Side-chain substitutions in a minibinder against a GntR family regulator

The target was a GntR family transcription regulator from Pseudomonadota, or possibly one domain of it. Its binding site was a surface of helices and loops, where exposed leucines lay among charged residues, many of them arginines.

Target sequence: MHQKKPRSKYSIKRQSLPEALAESLRERILNGEFKGGEPLIQEAIAAEYECSRMPVREAFRQLEAAGLIVSKIHKGAVVTALPSEQIMELFELRAILECDILAYSLARMTDQHLDASEQILEELEGAYGDRDIAKVGALNWEFHRSLYVAAERVQTLALIQGINVQTDRYIRLQLLLTSAFEEAETEHRRILNLCKKRDPSVVEFMRDHITRAGHNLLDALRTRKGANAP

Starting binder, 79 residues in three helices: SEDDQELLFMQIFLDLLREQAAAETGKEGLKKVEERLKELRKYVRQYRDKVKDPTLKRLAQGQINTINDEIEEVKRKAQ

Structure prediction before any mutation:
Amino acid sequence: MHQKKPRSKYSIKRQSLPEALAESLRERILNGEFKGGEPLIQEAIAAEYECSRMPVREAFRQLEAAGLIVSKIHKGAVVTALPSEQIMELFELRAILECDILAYSLARMTDQHLDASEQILEELEGAYGDRDIAKVGALNWEFHRSLYVAAERVQTLALIQGINVQTDRYIRLQLLLTSAFEEAETEHRRILNLCKKRDPSVVEFMRDHITRAGHNLLDALRTRKGANAP
Amino acid sequence: SEDDQELLFMQIFLDLLREQAAAETGKEGLKKVEERLKELRKYVRQYRDKVKDPTLKRLAQGQINTINDEIEEVKRKAQ
């Protein structure tokens, strides 16, 4: 009774019909064939691909897990869009949390903390000068975080980081659409200078900085949807 | 995936810049749109070079081609 060879526990993979549907739909969403907010109707998709609804439903679940569609109550599946009001709520949450942690950090930050923040800001200013949008996004978070670490409020910082993952793309969009690179660069430099002075007014300046970014983005999105021409 | 969401977001950027280009009539405004298109092109090129997924590479190249066409249209409109 000699076993030839144990079977792999992970079995040989092959692409299923739901996976093929999900890949095809993924490509169509990503190339812009379906617009943000556009409903995807399971029956119509099933008819188009000449299959039953079962594999389509499974493909939709895969697309939703990838963040390409969302389920809306009473609307079914829709292509992921920019949720303008939810974007502003994220910036408002950032302002509340970051101002709170900055106040704690200001009382505790050392010259060594501020030297680290200076180095990050210099890299960020270089990325602004190069107009390197991807680098700006990553360094923007690094700079903000460097101002907060001295607070030693690990739970608050973790929440802020989670929100920043969601808003980072919107900051890059705001900078691109509004050409606000010079304004953002000036504001970050002033924030660091106020921190070096341990000037408590930096907390309100930070609130305005974050809130302004959100409002500028929202205004830019509204202008695009509505014609501004007289 | 994160790479999928980034490509989707770059498409949204492109669509908004195309709307901005279509609405713009002044030479200074058109030049600003041209610069924004060039910045987006640089960003999409960096993404294309980094991603491993052949589908995402191909779609990113398609975005670059569209951006190139838009830059030429904006230049023509500004003349």

Binder helix 1 ran from target Arg26 and Leu30 past Arg169 to a hydrophobic patch of Leu173, Leu176 and Leu177. Helix 2 met the target around Arg131 and from Arg172 to Ser179, while helix 3 rested against target Glu27 and Leu30.

All structures and changes in binding described here were predicted, and none was measured. Each step altered the reference, meaning the best design up to that point, and was judged against it.

Step 1. L17D, in helix 1, had a neutral predicted effect and was not kept. Binder Leu17 had only grazed target Leu176 and Leu177, whereas the aspartate formed a salt bridge with target Arg224. Meanwhile, target Leu177 lost its packing with binder Leu16 and its backbone hydrogen bond with binder Arg36. These losses may have cancelled the value of the new charge pair.

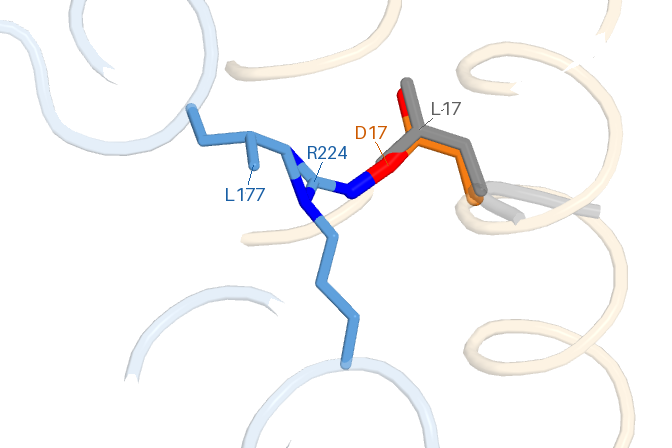
L17D near target Leu177 and Arg224, with the earlier binder laid onto the new pose, the old side chain in gray, the new one in orange and target residues in blue. These views use one predicted model apiece and draw its polar contacts as dashes; only those that persist from model to model count as bonds in the text.

Step 2. With F13V, in helix 1, the binder outperformed the reference in silico and replaced it. Binder Phe13 had lain against target Leu173 and Leu176, and the smaller valine kept only Leu176. Nearby, binder Phe9 exchanged its contacts with target Leu82 and Tyr170 for Arg172 and Leu176. The ring at position 13 may have been too bulky, so that removing it let the helix settle more comfortably.

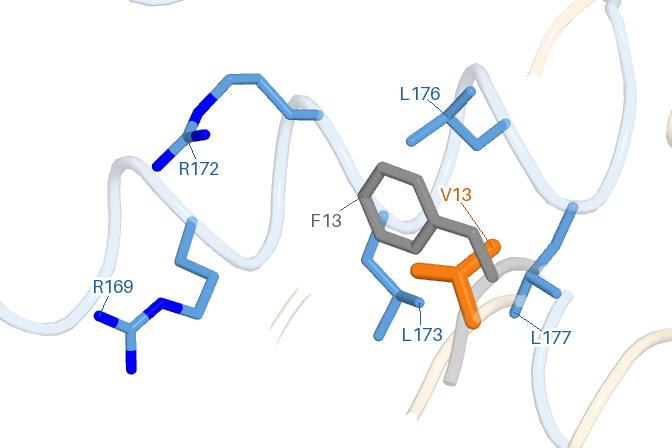
F13V among target Arg169, Arg172, Leu173, Leu176 and Leu177.

Step 3. E39V and K42Q were made together in helix 2, and their predicted effect was positive, so both were carried forward. Binder Glu39 had formed a salt bridge with target Arg131; the valine instead nestled against Arg131, Ile133 and Phe181. Binder Gln42 preserved the lysine's hydrogen bonds to the backbone of target Asp130 and Arg131. Nonpolar packing plausibly suited position 39 better than a charge pair, which is costly to strip of water, but neither substitution was tested alone.

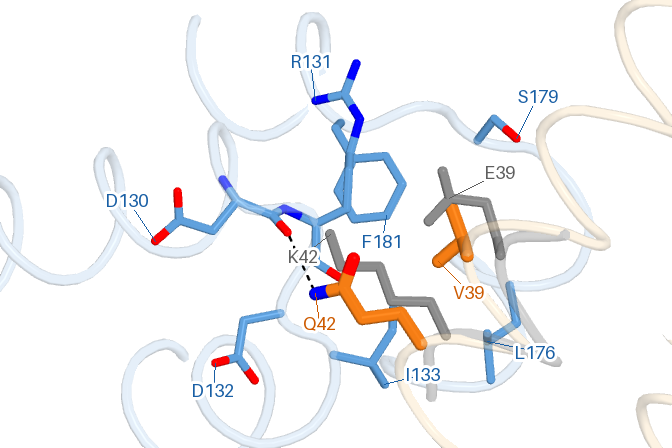
E39V and K42Q beside target Asp130, Arg131, Ile133 and Phe181.

Step 4. The helix 1 pair F9W and Q11L underperformed in silico and was dropped. Binder Trp9 retained the phenylalanine's contacts with target Arg169, Leu173 and Leu176 and added Arg172. Binder Leu11 touched target Leu30 and Gly32, where the glutamine had touched Asn31 and Gly32. In helix 2, binder Val39 parted from target Phe181, and binder Tyr43 from target Leu176. The larger ring may have crowded its neighbours, or position 11 may have needed a polar group.

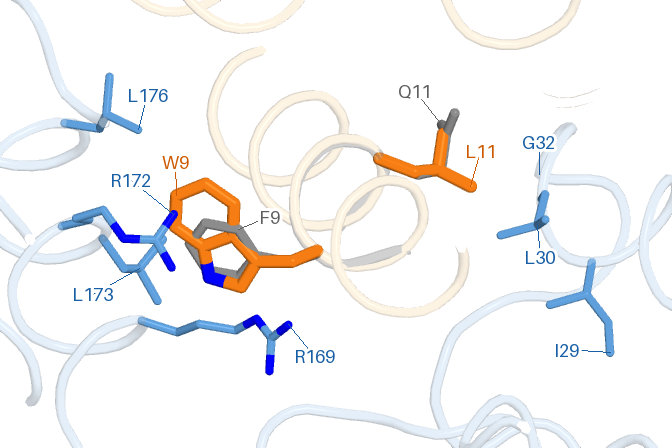
F9W and Q11L with target Leu30, Gly32, Arg169, Arg172, Leu173 and Leu176.

Step 5. For D4I with Q20L, both in helix 1, the predicted effect was strongly negative, and the reference stood. Binder Ile4 lay against target Arg26 and Leu68 but could not reproduce the aspartate's salt bridge to Arg26, and the bridge from binder Asp53 also disappeared. Binder Gln20 had hydrogen-bonded to the backbone of target Leu177, while the leucine found no lasting partner. Lost polar contacts probably explained the decline, though each substitution's share was unknown.

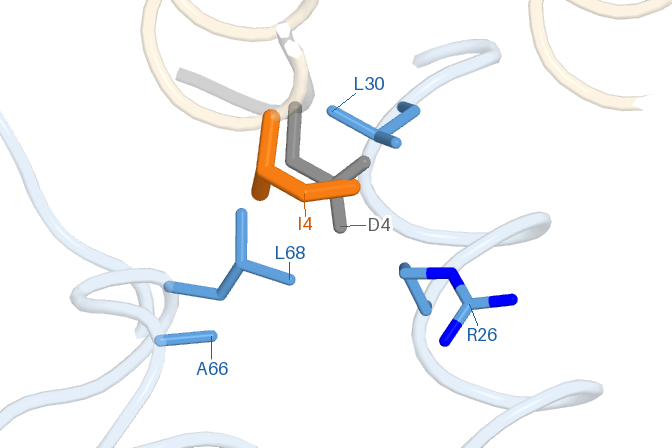
D4I beside target Arg26, Leu30, Ala66 and Leu68.

Step 6. A variant carrying Q11R and V13A in helix 1 outperformed the reference in silico and took its place. Binder Arg11 stayed against target Asn31 and Gly32, as the glutamine had, and added a hydrogen bond to the Asn31 backbone. Binder Val13 had pressed on target Leu176, but the alanine only brushed Leu173 and Leu176. Elsewhere, binder Glu2 gained a salt bridge with target Arg169, and binder Leu16 reached target Leu221. The benefit could have come from the hydrogen bond, the extra room at position 13, or both.

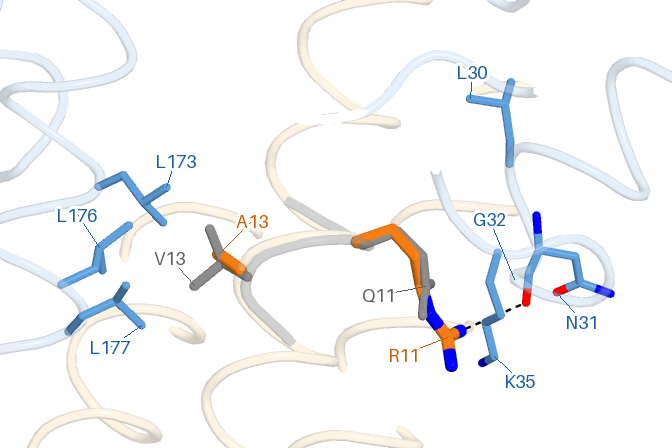
Q11R and V13A with target Asn31, Gly32, Leu173 and Leu176.

Step 7. L40W, in helix 2, had a negative predicted effect and was set aside. Leucine and tryptophan both rested on target Leu176, so the larger side chain found no new partner. Binder Arg36 shifted toward that leucine and lost its hydrogen bond to the backbone of target Thr178, while binder Gln42 lost its bond to target Asp130. The added bulk seemed to disturb the polar contacts on either side.

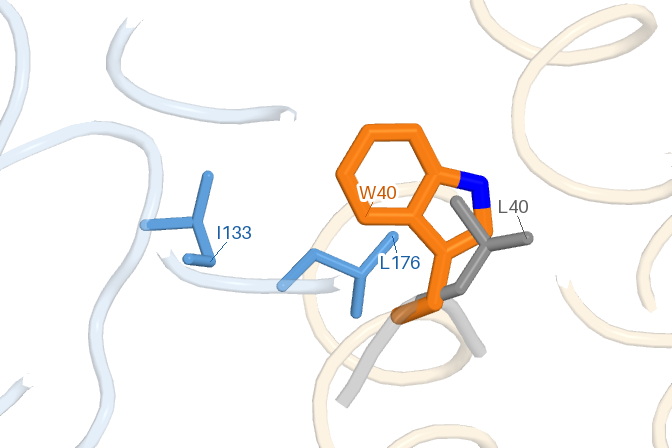
L40W next to target Ile133 and Leu176.

Step 8. L17Y in helix 1 and R36T in helix 2 together underperformed by a wide margin in silico, and neither was retained. Binder position 17 traded packing against target Leu177 for packing and a backbone hydrogen bond at Leu176. Binder Arg36 had lain along target Leu177 and Thr178, hydrogen-bonding to their backbones and to Ser179; the short threonine scarcely reached Ser179. Losing that network was a likely cause, although the tyrosine may have contributed.

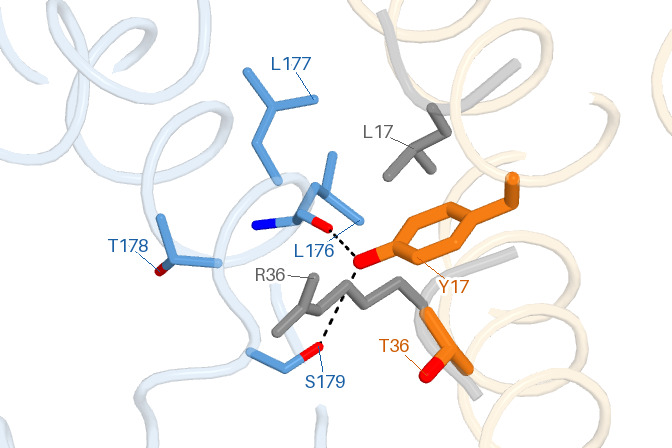
R36T and L17Y near target Leu176, Leu177, Thr178 and Ser179.

Step 9. Combining F9K in helix 1 with R58N in helix 3 gave a strongly negative predicted effect, leaving the reference unchanged. Binder Phe9 had sat against target Arg169 and Leu173, and binder Arg58 had formed a salt bridge with target Glu27. The variant could not be placed reliably on the target, so its contacts were unknown. On chemical grounds, lysine would suit a leucine and arginine surface poorly, and neutral asparagine could not sustain the bridge.

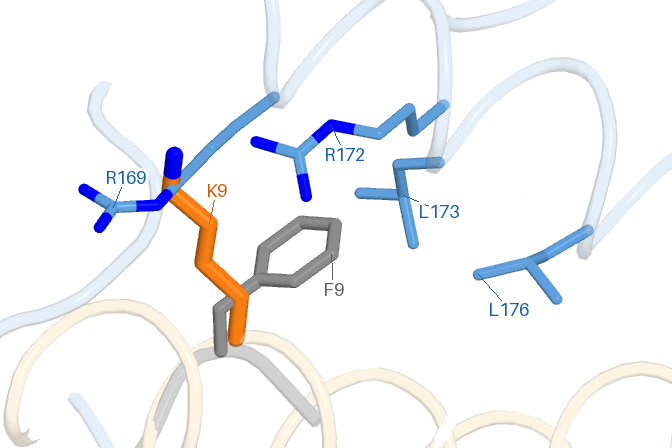
F9K, with the variant laid onto the earlier design's pose, among target Arg169, Arg172, Leu173 and Leu176.

Step 10. D53S, in the loop before helix 3, left predicted binding about the same and was not adopted. The aspartate's salt bridge with target Arg26 vanished, and the serine made no persistent contact. That bridge appeared dispensable, perhaps because binder Asp4 also paired with the same arginine.

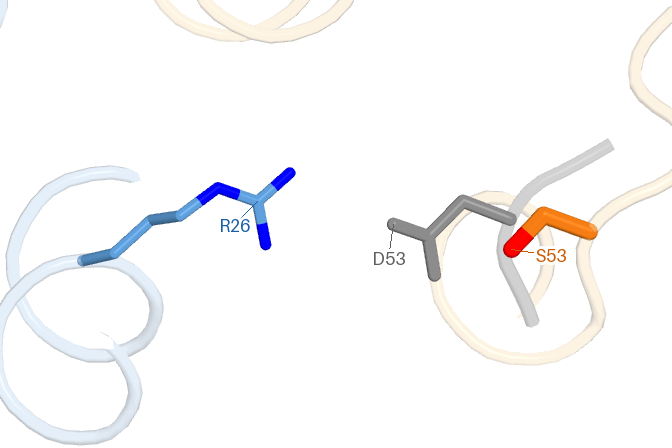
D53S near target Arg26.

Step 11. With R11K in helix 1 and R36L in helix 2, the binder heavily underperformed in silico, and both were discarded. Binder Lys11 left the arginine's partners, target Asn31 and Gly32, to lie against Ile29 and Leu30 and bond to the Phe34 backbone. Binder Leu36 still touched target Leu177 and Thr178 but made none of the arginine's hydrogen bonds. This suggested that packing alone was insufficient at position 36, though the change at position 11 clouded the comparison.

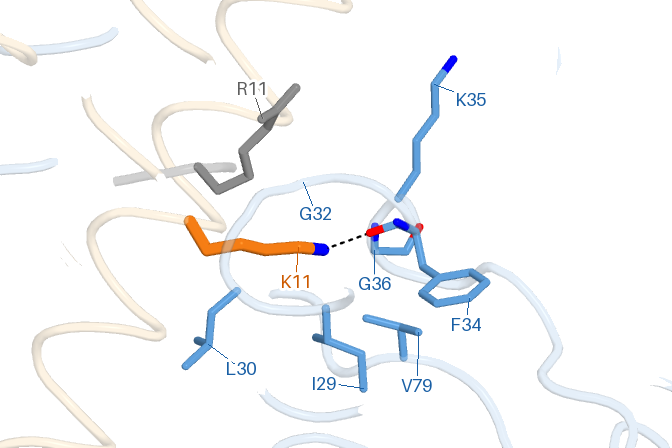
R11K among target Ile29, Leu30, Gly32 and Phe34.

Step 12. E2Y, at the start of helix 1, made no appreciable difference in silico, so the glutamate stayed. Its salt bridge with target Arg169 gave way to glancing contacts between the tyrosine and target Arg169 and Arg172. Binder Glu6 already paired with both arginines, which may have made the loss easy to absorb.

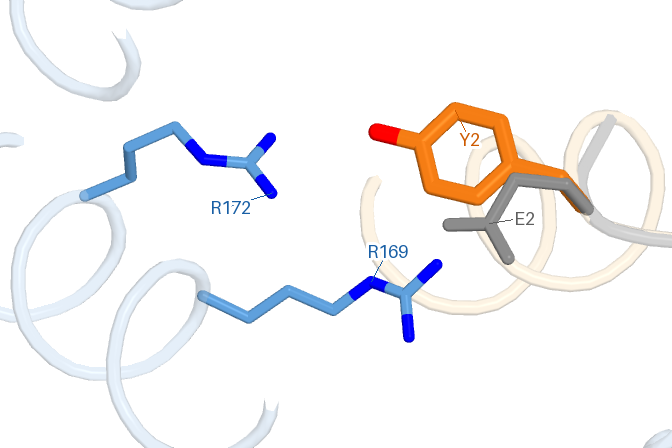
E2Y beside target Arg169 and Arg172.

Step 13. The predicted effect of L16D in helix 1 with L40I in helix 2 was strongly negative, and the pair was rejected. Binder Leu16 had fitted among target Leu173, Leu177, Leu221 and Arg224. The aspartate gained a salt bridge with Arg224 but lost Leu173 and Leu221, while binder Ile40 kept the leucine's contact with target Leu176. Placing a charge in a hydrophobic patch was the likelier problem, although it was not tested separately.

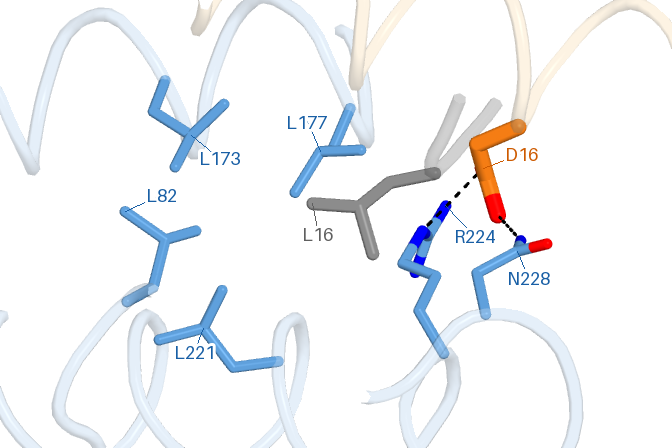
L16D among target Leu173, Leu177, Leu221 and Arg224.

Step 14. R36V, made alone in helix 2, greatly underperformed the reference in silico and was not kept. The valine touched target Leu176, but the arginine's packing and hydrogen bonds along target Leu177, Thr178 and Ser179 were gone. Binder Gln20 also switched from the target's Leu177 backbone to Arg224, which lost its salt bridge with binder Glu19. This step isolated position 36 and supported the inference that arginine's reach and hydrogen-bond donors had mattered in steps 8 and 11 too.

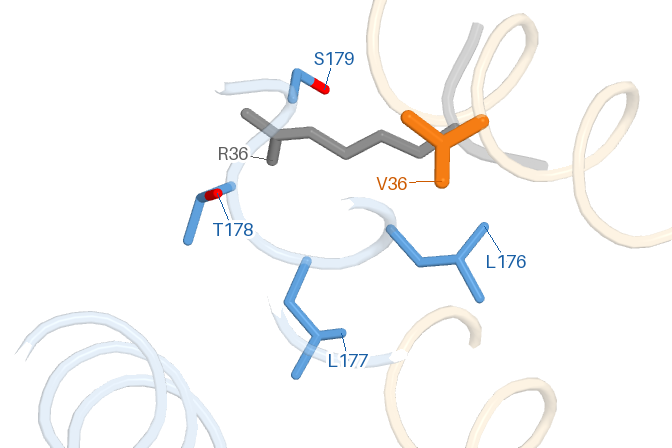
R36V near target Leu176, Leu177, Thr178 and Ser179.

Step 15. Q42N, in helix 2, came out roughly level with the reference in silico and was not carried forward. Binder Gln42 had hydrogen-bonded to the backbone of target Asp130 and Arg131, whereas asparagine, shorter by a methylene group, held no stable contact. Those bonds apparently contributed little.

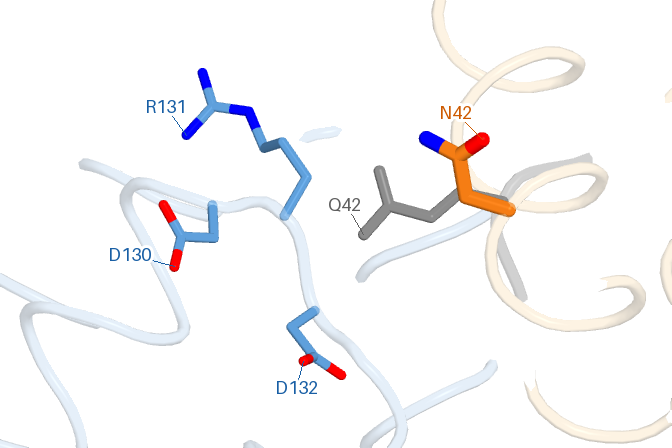
Q42N beside target Asp130, Arg131 and Asp132.

The best design overall came from step 6. It carried Q11R, F13A (by way of valine), E39V and K42Q, and it far outperformed the starting binder in silico, with a confidently predicted interface.

Final sequence: SEDDQELLFMRIALDLLREQAAAETGKEGLKKVEERLKVLRQYVRQYRDKVKDPTLKRLAQGQINTINDEIEEVKRKAQ

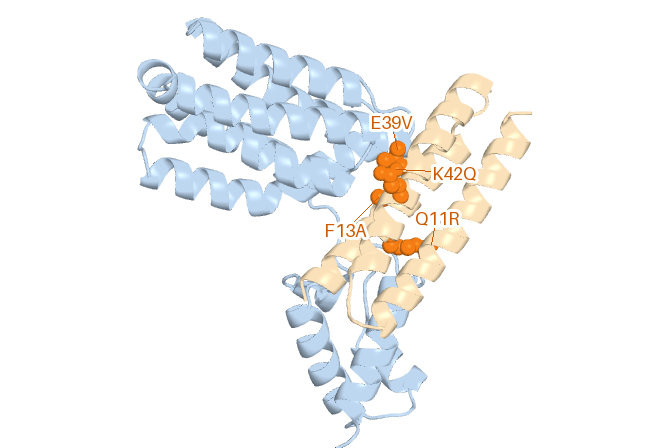
The whole final complex, with the target in pale blue, the binder in pale orange and the side chains that differ from the start as orange spheres.

The predictions most clearly favored arginine at binder position 36, hydrogen-bonded to the target from Leu177 to Ser179. They also favored a small side chain at position 13, facing target Leu173 and Leu176. Paired substitutions gave less direct support to hydrophobic residues: binder Leu16 in the target's leucine patch, binder Phe9 against target Arg169 and Leu173, and binder Val39 by target Ile133. Similar evidence supported binder Asp4 opposite target Arg26, and binder Arg11 and Gln20 as donors to the target backbone. The polar contacts at binder positions 2, 42 and 53 could each be lost with little predicted change.

The changes to avoid, by these predictions, were replacing binder Arg36 and placing large rings at positions 13 or 40. Less certainly, they included charge at positions 9 or 16, tryptophan at 9, and nonpolar residues at 4 or 20. New salt bridges to target Arg224 brought no predicted gain in variants that also gave up packing against the target's leucines.